Biochemist: The target is ribosome silencing factor from Desulfurella: MNEILNILCEKKIENIKIIDMRRIQVLFDYFIIGTSNSLNQSLACIDELDKLNAINHVESDDKGDWILIDTGSTIVHLFSESKRKEIDLEYLWKDMPIETFKCK

The starting antibody Fv, with each chain numbered sequentially, is: VH: QVQLVQSGAEVKKPGASVKLSCKASGFTDTTQIYSWVRQAPGQGLEWMGEIIAPARAANYAQKFQGRVTITADTSTSTAYMELSSLRSEDTAVYYCARVAIYVDEDSDEPSIRYIDSWGQGTLVTVSS VL: DIQMTQSPSSLSASVGDKVTITCHASQGIYNHLAWYQQKPGKAPKPLIYAASKLQSGVPSRFSGGGSGADYTLTISSLQPEDFATYYCQQSYSMYSTFGQGTKVEIK

Here is the predicted structure of the unmutated complex.
């Protein structure tokens, strides 16, 4: 997980949140949620994660406003700002432990 | 037009499982959020759970945790609900529903989810 | 879980009457409330979302109101086609819940 977070910070992903999903019955342990300002920024994250052989699956909507990167135990969500507000995963799971990750 | 078409009626014995399907048309892109709601004869609506298909994350009502599994296939716009260890009180009409999101662009308030389309319902009968 | 209690459980009214149905949540739900209409043998139909917003195609005689834990659905002039059962639903919690329903009968 630290390698994933370092890549997101390196690519200037903003407002990174970690949601601990282990208390509910899902097939993974964590969401990482971040704001991407462009499709190119998101693709750069994917390329670096792929170099780590960390990616099981990538899904995207048509515009790249919501990209899911499945790394196994951690699911990374890269949103545009407007799509992040619309989907609002942080609010849906507000009763789960949520941590703000500060980039160095 | 948005349509949700569900699989046909099922008759099951106690202890069996059932898997229902729900195919959406007219919602072929972006955010696919499905809810499953059941209604026993003469009773009210009972929320079973929902799935945010792109997030691969489902929430289940506590009553059904351990017995229900909700999945979705975004490529075919199809949601599924499987209910195991069936009992006679599971006899009901099972609805799939499409969940929409309202966003107030002029405020910082959270988005609001609601059902904007319902499937026709699938009768599941559990009897000896 | 958030308990949703509708009042009354049933009512009879005449065509043209004003009908008000209430929905009480066991805690504040911040307008995360919707209303649905269901006729016998049919799937439910959306009416109101976000407490007060009218779903497309729903007649303007329907309106929603309230805030906090207490919400209302109002039919300003009851029509024969409004004979149905009405349900509220909260979507504030990750575990959504419905009210028990209110049956509206035409006298």
């Amino acid at each position: 997980m630290n390698e994933i977070l370092n890549i997101l910070c390196e690519k200037k992903i903003e407002n990174i949140k970690i949601i601990d999903m282990r208390r509910i019955q899902v097939l993974f342990d964590y969401f990482i949620i971040g704001t991407s300002n462009s499709l190119n920024q998101s693709l750069a994250c994917i390329d670096e994660l792929d170099k780590l052989n960390a990616i099981n699956h990538v899904e995207s909507d048509d515009k790249g406003d919501w990209i899911l990167i499945d790394t196994g135990s951690t699911i990374v969500h890269l949103f545009s700002e407007s799509k992040r507000k619309e989907i609002d995963l942080e609010y849906l799971w507000k009763d789960m432990p949520i941590e703000t990750f500060k980039c160095k | 037009q948005v349509q949700l078409v569900q699989s046909g009626a099922e008759v099951k014995k106690p202890g069996a499982s059932v898997k229902l399907s729900c195919k959406a048309s007219g919602f072929t892109d972006t955010t696919q959020i499905y809810s499953w709601v059941r209604q026993a004869p003469g009773q009210g609506l009972e929320w079973m759970g929902e799935i945010i298909a792109p997030a691969r994350a489902a929430n289940y009502a506590q009553k059904f945790q351990g017995r229900v599994t909700i999945t979705a296939d975004t490529s075919t716009s199809t949601a599924y609900m499987e209910l195991s260890s069936l009992r006679s009180e599971d006899t009901a009409v099972y609805y799939c529903a499409r969940v929409a999101i309202y966003v107030d662009e002029d405020s910082d308030e959270p988005s609001i989810r609601y059902i904007d389309s319902w499937g026709q319902g699938t009768l599941v009968t559990v009897s000896s | 879980d958030i308990q949703m209690t509708q009042s009354p459980s049933s009512l009879s009214a005449s065509v043209g009457d004003k009908v008000t149905i209430t929905c009480h949540a066991s805690q504040g739900i911040y307008n995360h409330l919707a209303w649905y209409q269901q006729k016998p043998g049919k799937a439910p139909k959306p009416l109101i979302y976000a407490a007060s917003k009218l779903q497309s195609g729903v007649p303007s005689r329907f309106s929603g109101g309230g805030s906090g834990a207490d919400y209302t659905l109002t039919i300003s002039s009851l029509q024969p086609e409004d004979f149905a059962t009405y349900y509220c639903q909260q979507s504030y919690s990750m575990y959504s819940t419905f009210g028990q329903g209110t049956k509206v009968e035409i006298k």

All structures and binding outcomes here are computed predictions, untested by experiment.

What does light H32W, in CDR-L1, do?

Structural biologist: It is expected to be a weaker binder, so the starting design remains the current lead. Histidine and tryptophan both rest against target Y91. The larger ring finds no new partner, but the contacts don't explain why it does worse.

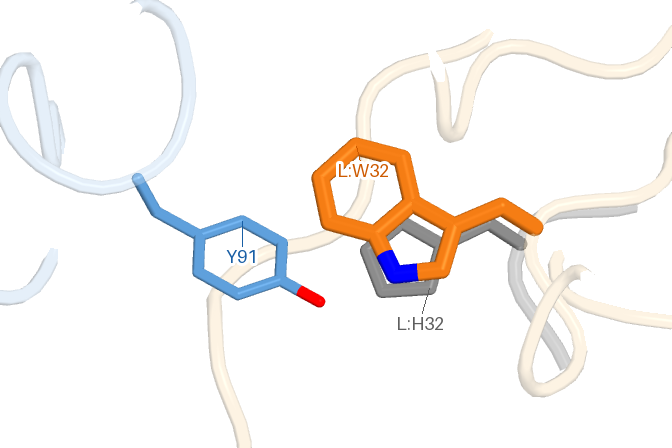
Light H32W beside target Y91, with the old side chain gray, the new one orange and target residues blue. The close-ups each come from a single predicted structure, whose polar contacts are dashed; the text goes by what most predictions agree on, which may be fewer bonds.

Biochemist: And light Y92D, in CDR-L3?

Structural biologist: That comes out ahead in the prediction and becomes the current lead. The tyrosine lies against target Y91 and K94, with a backbone hydrogen bond to K94. Aspartate keeps that bond and the Y91 packing, and adds a hydrogen bond to Y91 and a salt bridge to K94. A carboxylate probably suits this pairing of a hydroxyl and a positive charge.

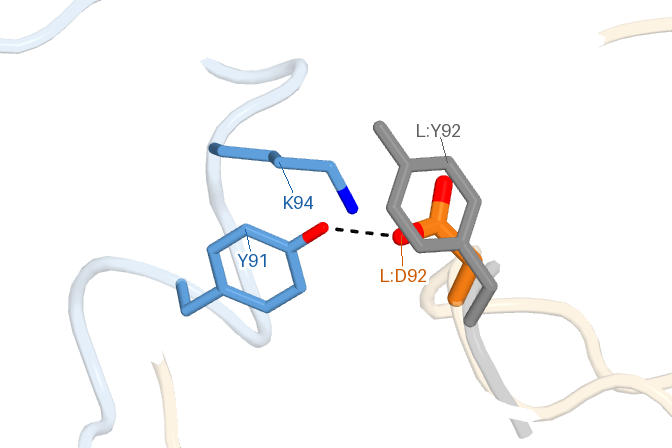
Light Y92D with target Y91 and K94.

Biochemist: What about light Y30N, in CDR-L1?

Structural biologist: The prediction is about level, so it isn't kept. Either side chain only grazes target Y91, suggesting that this position contributes little.

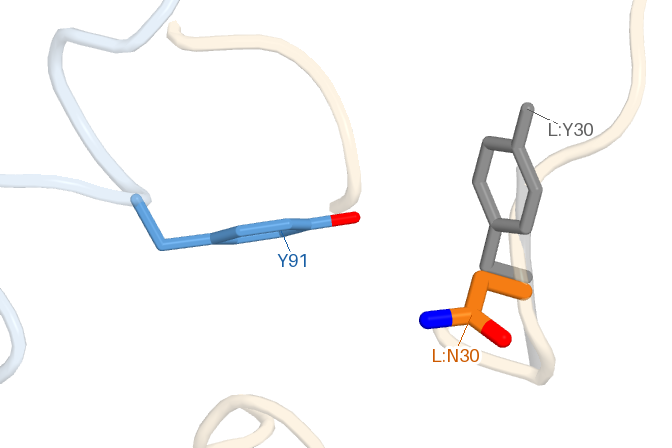
Light Y30N near target Y91.

Biochemist: How does light Y95L, in CDR-L3, fare?

Structural biologist: Expected binding is essentially unchanged, and the current lead stays. The tyrosine just brushes target I24, and leucine has no consistent contact, so there was apparently little to lose.

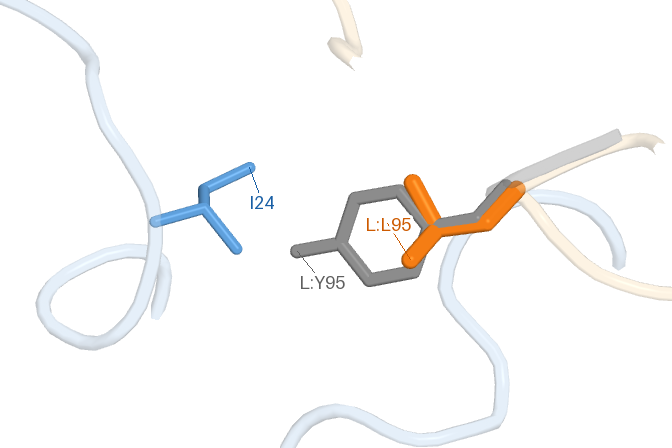
Light Y95L near target I24.

Biochemist: The next step is heavy A57F/P110I, in CDR-H2 and CDR-H3. What happens?

Structural biologist: It comes out far behind in the prediction and is dropped. Alanine touches target W93, and phenylalanine extends that to F28 and F31. However, isoleucine loses the proline's contact with target Y91. Heavy N59 also loses its hydrogen bond to target W93, and heavy V103 and S107 let go of target K85, although new hydrogen bonds form elsewhere. The bulky ring may shift the fit, or the loop may need proline's rigidity.

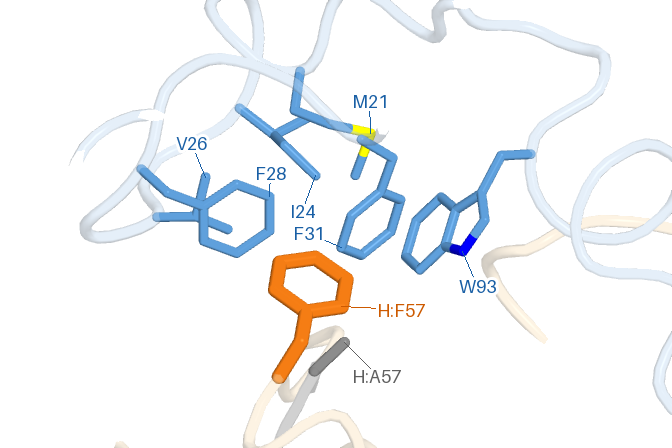
Heavy A57F among target residues including F28, F31 and W93.

Biochemist: What about heavy I101K/S111N, both in CDR-H3?

Structural biologist: This is expected to be a much weaker binder, so neither mutation stays. Isoleucine sits against target E86 and I87; lysine keeps I87 and bonds to its backbone, but leaves E86. Asparagine retains serine's hydrogen bonds to target E86 and D88 and adds one to the K85 backbone, while heavy V103 loses its K85 contact. Burying a charge beside hydrophobic target I87 may cost more than the new bonds return, though either mutation could be responsible.

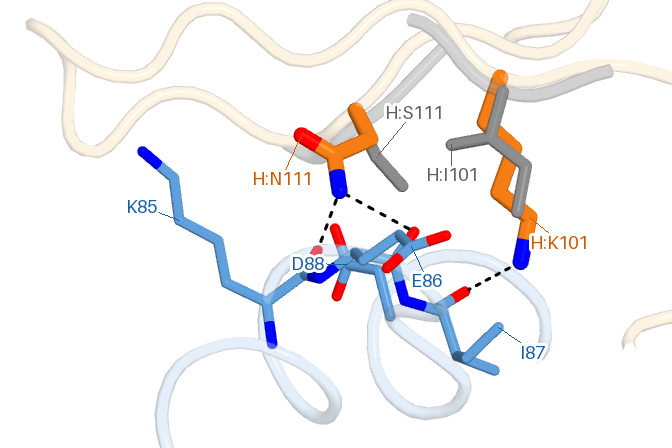
Heavy I101K/S111N with target K85, E86, I87 and D88.

Biochemist: And heavy A58Y/I101W together with light H32L?

Structural biologist: They fall far behind in the prediction and are discarded. In the current lead, heavy A58 in CDR-H2 skims target V26, heavy I101 meets target E86 and I87, and light H32 meets target Y91. The variant can't be placed reliably on the target, so crowding by the new rings is only a guess.

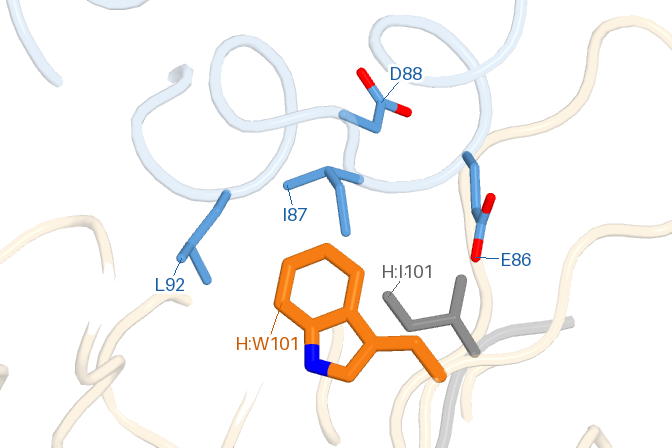
Heavy I101W with target E86, I87, D88 and L92.

Biochemist: What comes of heavy D108R/S111N with light D92E?

Structural biologist: A much weaker binder is expected, and the current lead stands. Heavy D108, in CDR-H3, hardly reaches target K85, and arginine finds no stable partner. Heavy N111 bonds to the backbone of target K85 and E86 but loses the bond to D88. Light E92 keeps aspartate's polar contacts without resting against target Y91. Heavy I101, V103 and S107 also lose contacts with target K85 or E86, suggesting a disturbed CDR-H3, though no single mutation can be blamed.

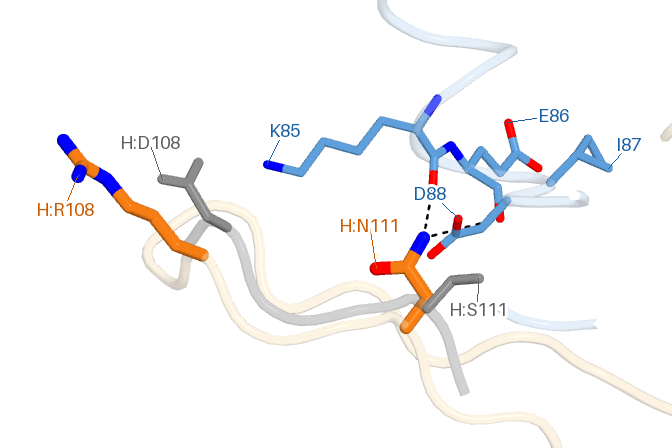
Heavy D108R/S111N with target K85, E86, I87 and D88.

Biochemist: How about heavy P54Y, in CDR-H2?

Structural biologist: It roughly ties in the prediction and isn't carried forward. Proline leans on target W66. Tyrosine does too, while also reaching target E59, S60 and D61 and hydrogen bonding to the backbone of S60 and D61. Those additions may merely repay the cost of displacing water from a polar surface.

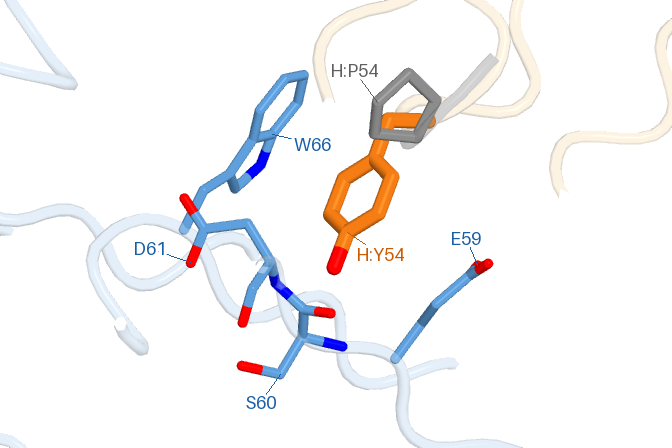
Heavy P54Y with target E59, S60, D61 and W66.

Biochemist: And heavy T31V/P54E, spanning CDR-H1 and CDR-H2?

Structural biologist: This variant is expected to be a stronger binder, and both mutations join the current lead. Threonine touches target I87, whereas valine touches W66 as well. Replacing a hydroxyl with a methyl plausibly suits that hydrophobic patch. Glutamate keeps proline's contact with target W66. Nearby, heavy A57 picks up target F31, and heavy D29 trades one like-charged neighbor, target E86, for another, D62. Neither mutation is tested alone, so the credit belongs to the pair.

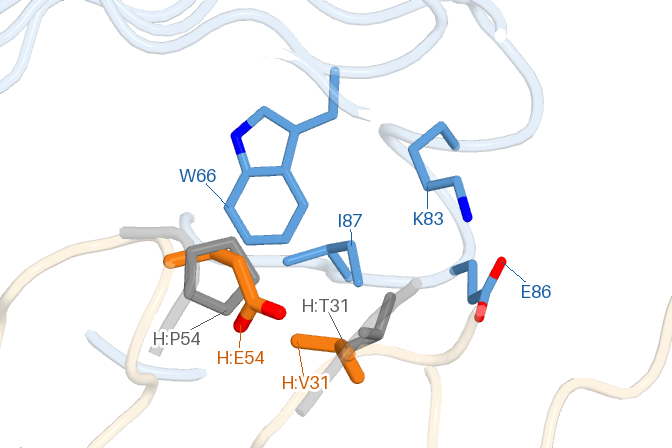
Heavy T31V/P54E with target W66, K83, E86 and I87.

Biochemist: What does heavy I52D/R56S do in CDR-H2?

Structural biologist: The prediction puts it far behind, so it is set aside. Isoleucine lies against target W93, while arginine contacts and hydrogen bonds to target H57 and forms salt bridges with E59 and D70. No trustworthy bound arrangement emerges for the variant. Removing that positive charge and putting an acid beside a hydrophobic ring could both hurt.

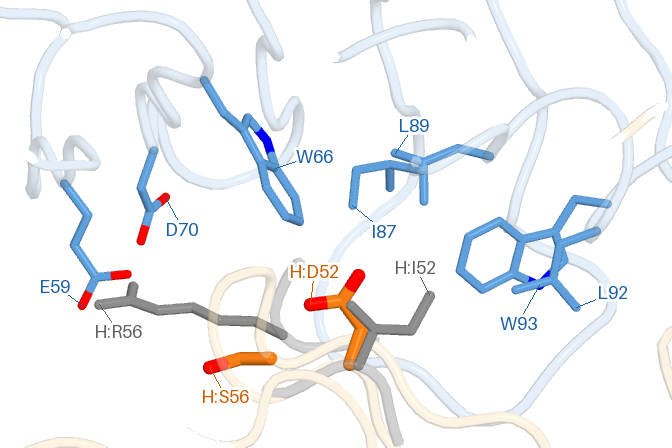
Heavy I52D/R56S laid onto the earlier design's pose, with target residues including E59, D70 and W93.

Biochemist: What about heavy S111A with light D92S?

Structural biologist: Expect a much weaker binder; neither is kept. Alanine retains the backbone bond to target D88 and nestles against it, but lacks the hydroxyl that bonds to the E86 backbone. Light S92 still hydrogen bonds to target Y91 and K94, yet loses the packing against Y91. Either loss could matter.

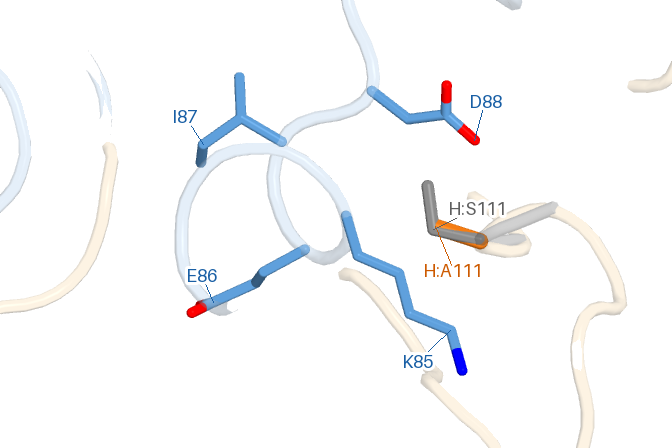
Heavy S111A with target K85, E86, I87 and D88.

Biochemist: And heavy I101N/E109D/R113Y, all in CDR-H3?

Structural biologist: That step comes out far behind in the prediction, leaving the current lead unchanged. Asparagine exchanges isoleucine's packing against target E86 and I87 for a hydrogen bond to the E86 backbone. Heavy position 109 stays at the fringe of target K85, and tyrosine, like arginine, bonds to the backbone of target I87. Light M94 also slips off target L92. Lost nonpolar contact is a plausible cause, though it isn't isolated.

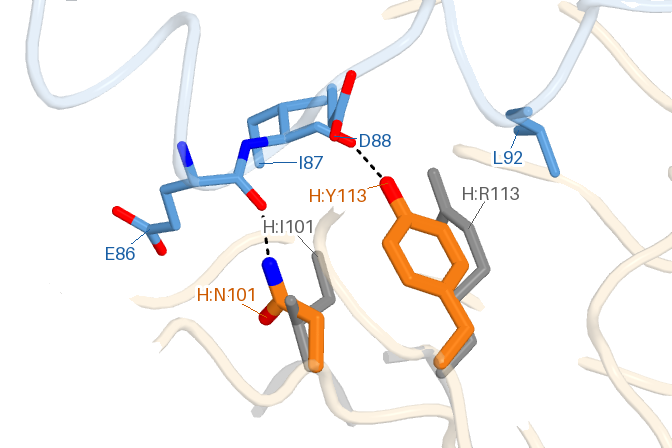
Heavy I101N/R113Y with target E86, I87, D88 and L92.

Biochemist: How does heavy D29Y/R56K/A58V, across CDR-H1 and CDR-H2, do?

Structural biologist: It is expected to be a far weaker binder and is dropped. Tyrosine removes the like-charge pairing with target D62 but makes no lasting contact, and valine gains a backbone hydrogen bond to target Q25. Lysine keeps the salt bridge to target E59 while losing D70 and H57. Its single amine probably can't replace arginine's broad guanidinium group, although the other mutations may contribute.

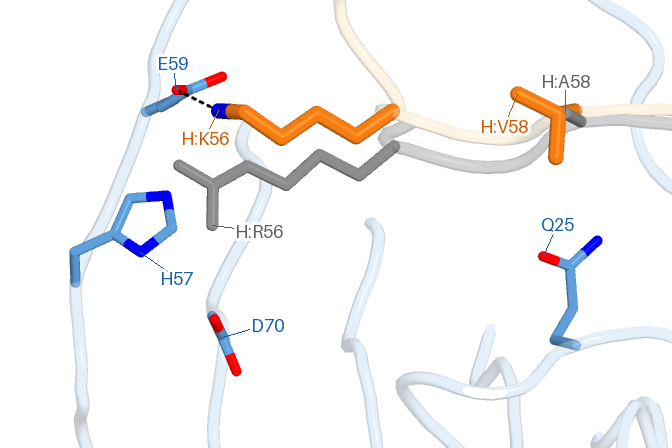
Heavy R56K/A58V with target Q25, H57, E59 and D70.

Biochemist: What about heavy I52V/N59Y/V103H, in CDR-H2 and CDR-H3?

Structural biologist: It comes out ahead in the prediction and becomes the current lead. Heavy V52 only skims target W66, L92 and W93, where isoleucine sat against W93. Tyrosine gives up asparagine's hydrogen bond to target W93 but lies against both L92 and W93. Histidine keeps valine's contacts with target K85 and E86 and bonds to the K85 backbone.

Elsewhere, heavy A58 and S111 gain hydrogen bonds to target Q25 and K85, respectively, while heavy I101 loses target E86 and heavy S107 loses target K85. Broader hydrophobic cover and the new bonds may help, but the mutations can only be judged together.

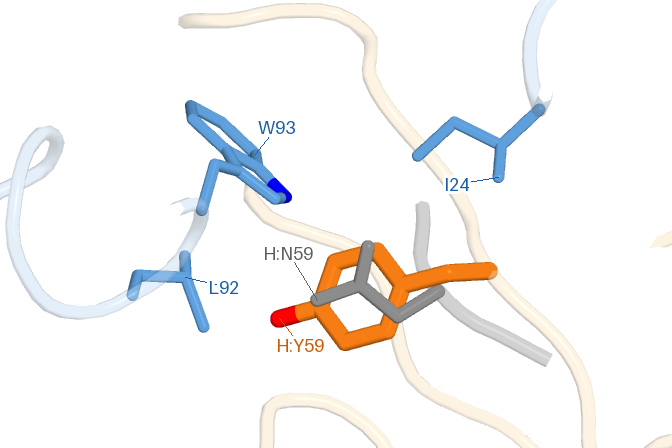
Heavy N59Y with target I24, L92 and W93.

Biochemist: Which design is best overall?

Structural biologist: The one carrying heavy T31V/I52V/P54E/N59Y/V103H and light Y92D. It is expected to be a much stronger binder than the start, and its interface is confidently modeled.

Its sequence is: VH: QVQLVQSGAEVKKPGASVKLSCKASGFTDTVQIYSWVRQAPGQGLEWMGEIVAEARAAYYAQKFQGRVTITADTSTSTAYMELSSLRSEDTAVYYCARVAIYHDEDSDEPSIRYIDSWGQGTLVTVSS VL: DIQMTQSPSSLSASVGDKVTITCHASQGIYNHLAWYQQKPGKAPKPLIYAASKLQSGVPSRFSGGGSGADYTLTISSLQPEDFATYYCQQSDSMYSTFGQGTKVEIK

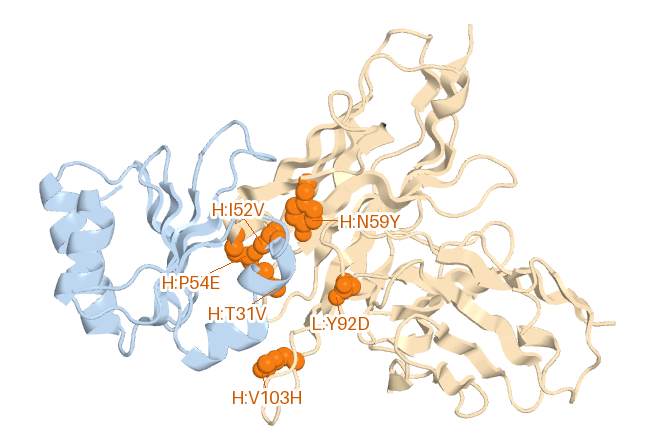
The whole final complex, with the target pale blue, the binder pale orange and side chains that differ from the start as orange spheres.

Biochemist: So what does this target want from a binder?

Structural biologist: The predictions favor nonpolar cover for target W66, I87, L92 and W93, supplied by compact heavy V31 and A57, aromatic heavy Y59, aliphatic heavy I101 and light M94. Around that, they favor matched charges: arginine at heavy 56 for target H57, E59 and D70, and aspartate at light 92 for target Y91 and K94, the only gain traced to a single mutation. Polar heavy H103 and S111 hydrogen bond to the target backbone around K85 and E86, while heavy P110 and light H32 rest against target Y91.

They disfavor tryptophan at light 32. With less certainty, because the mutations came in groups, they also argue against replacing heavy R56, I101, P110 or S111, or putting large rings at heavy 57 or 58. Extra contacts alone, as with heavy P54Y, need not improve predicted binding.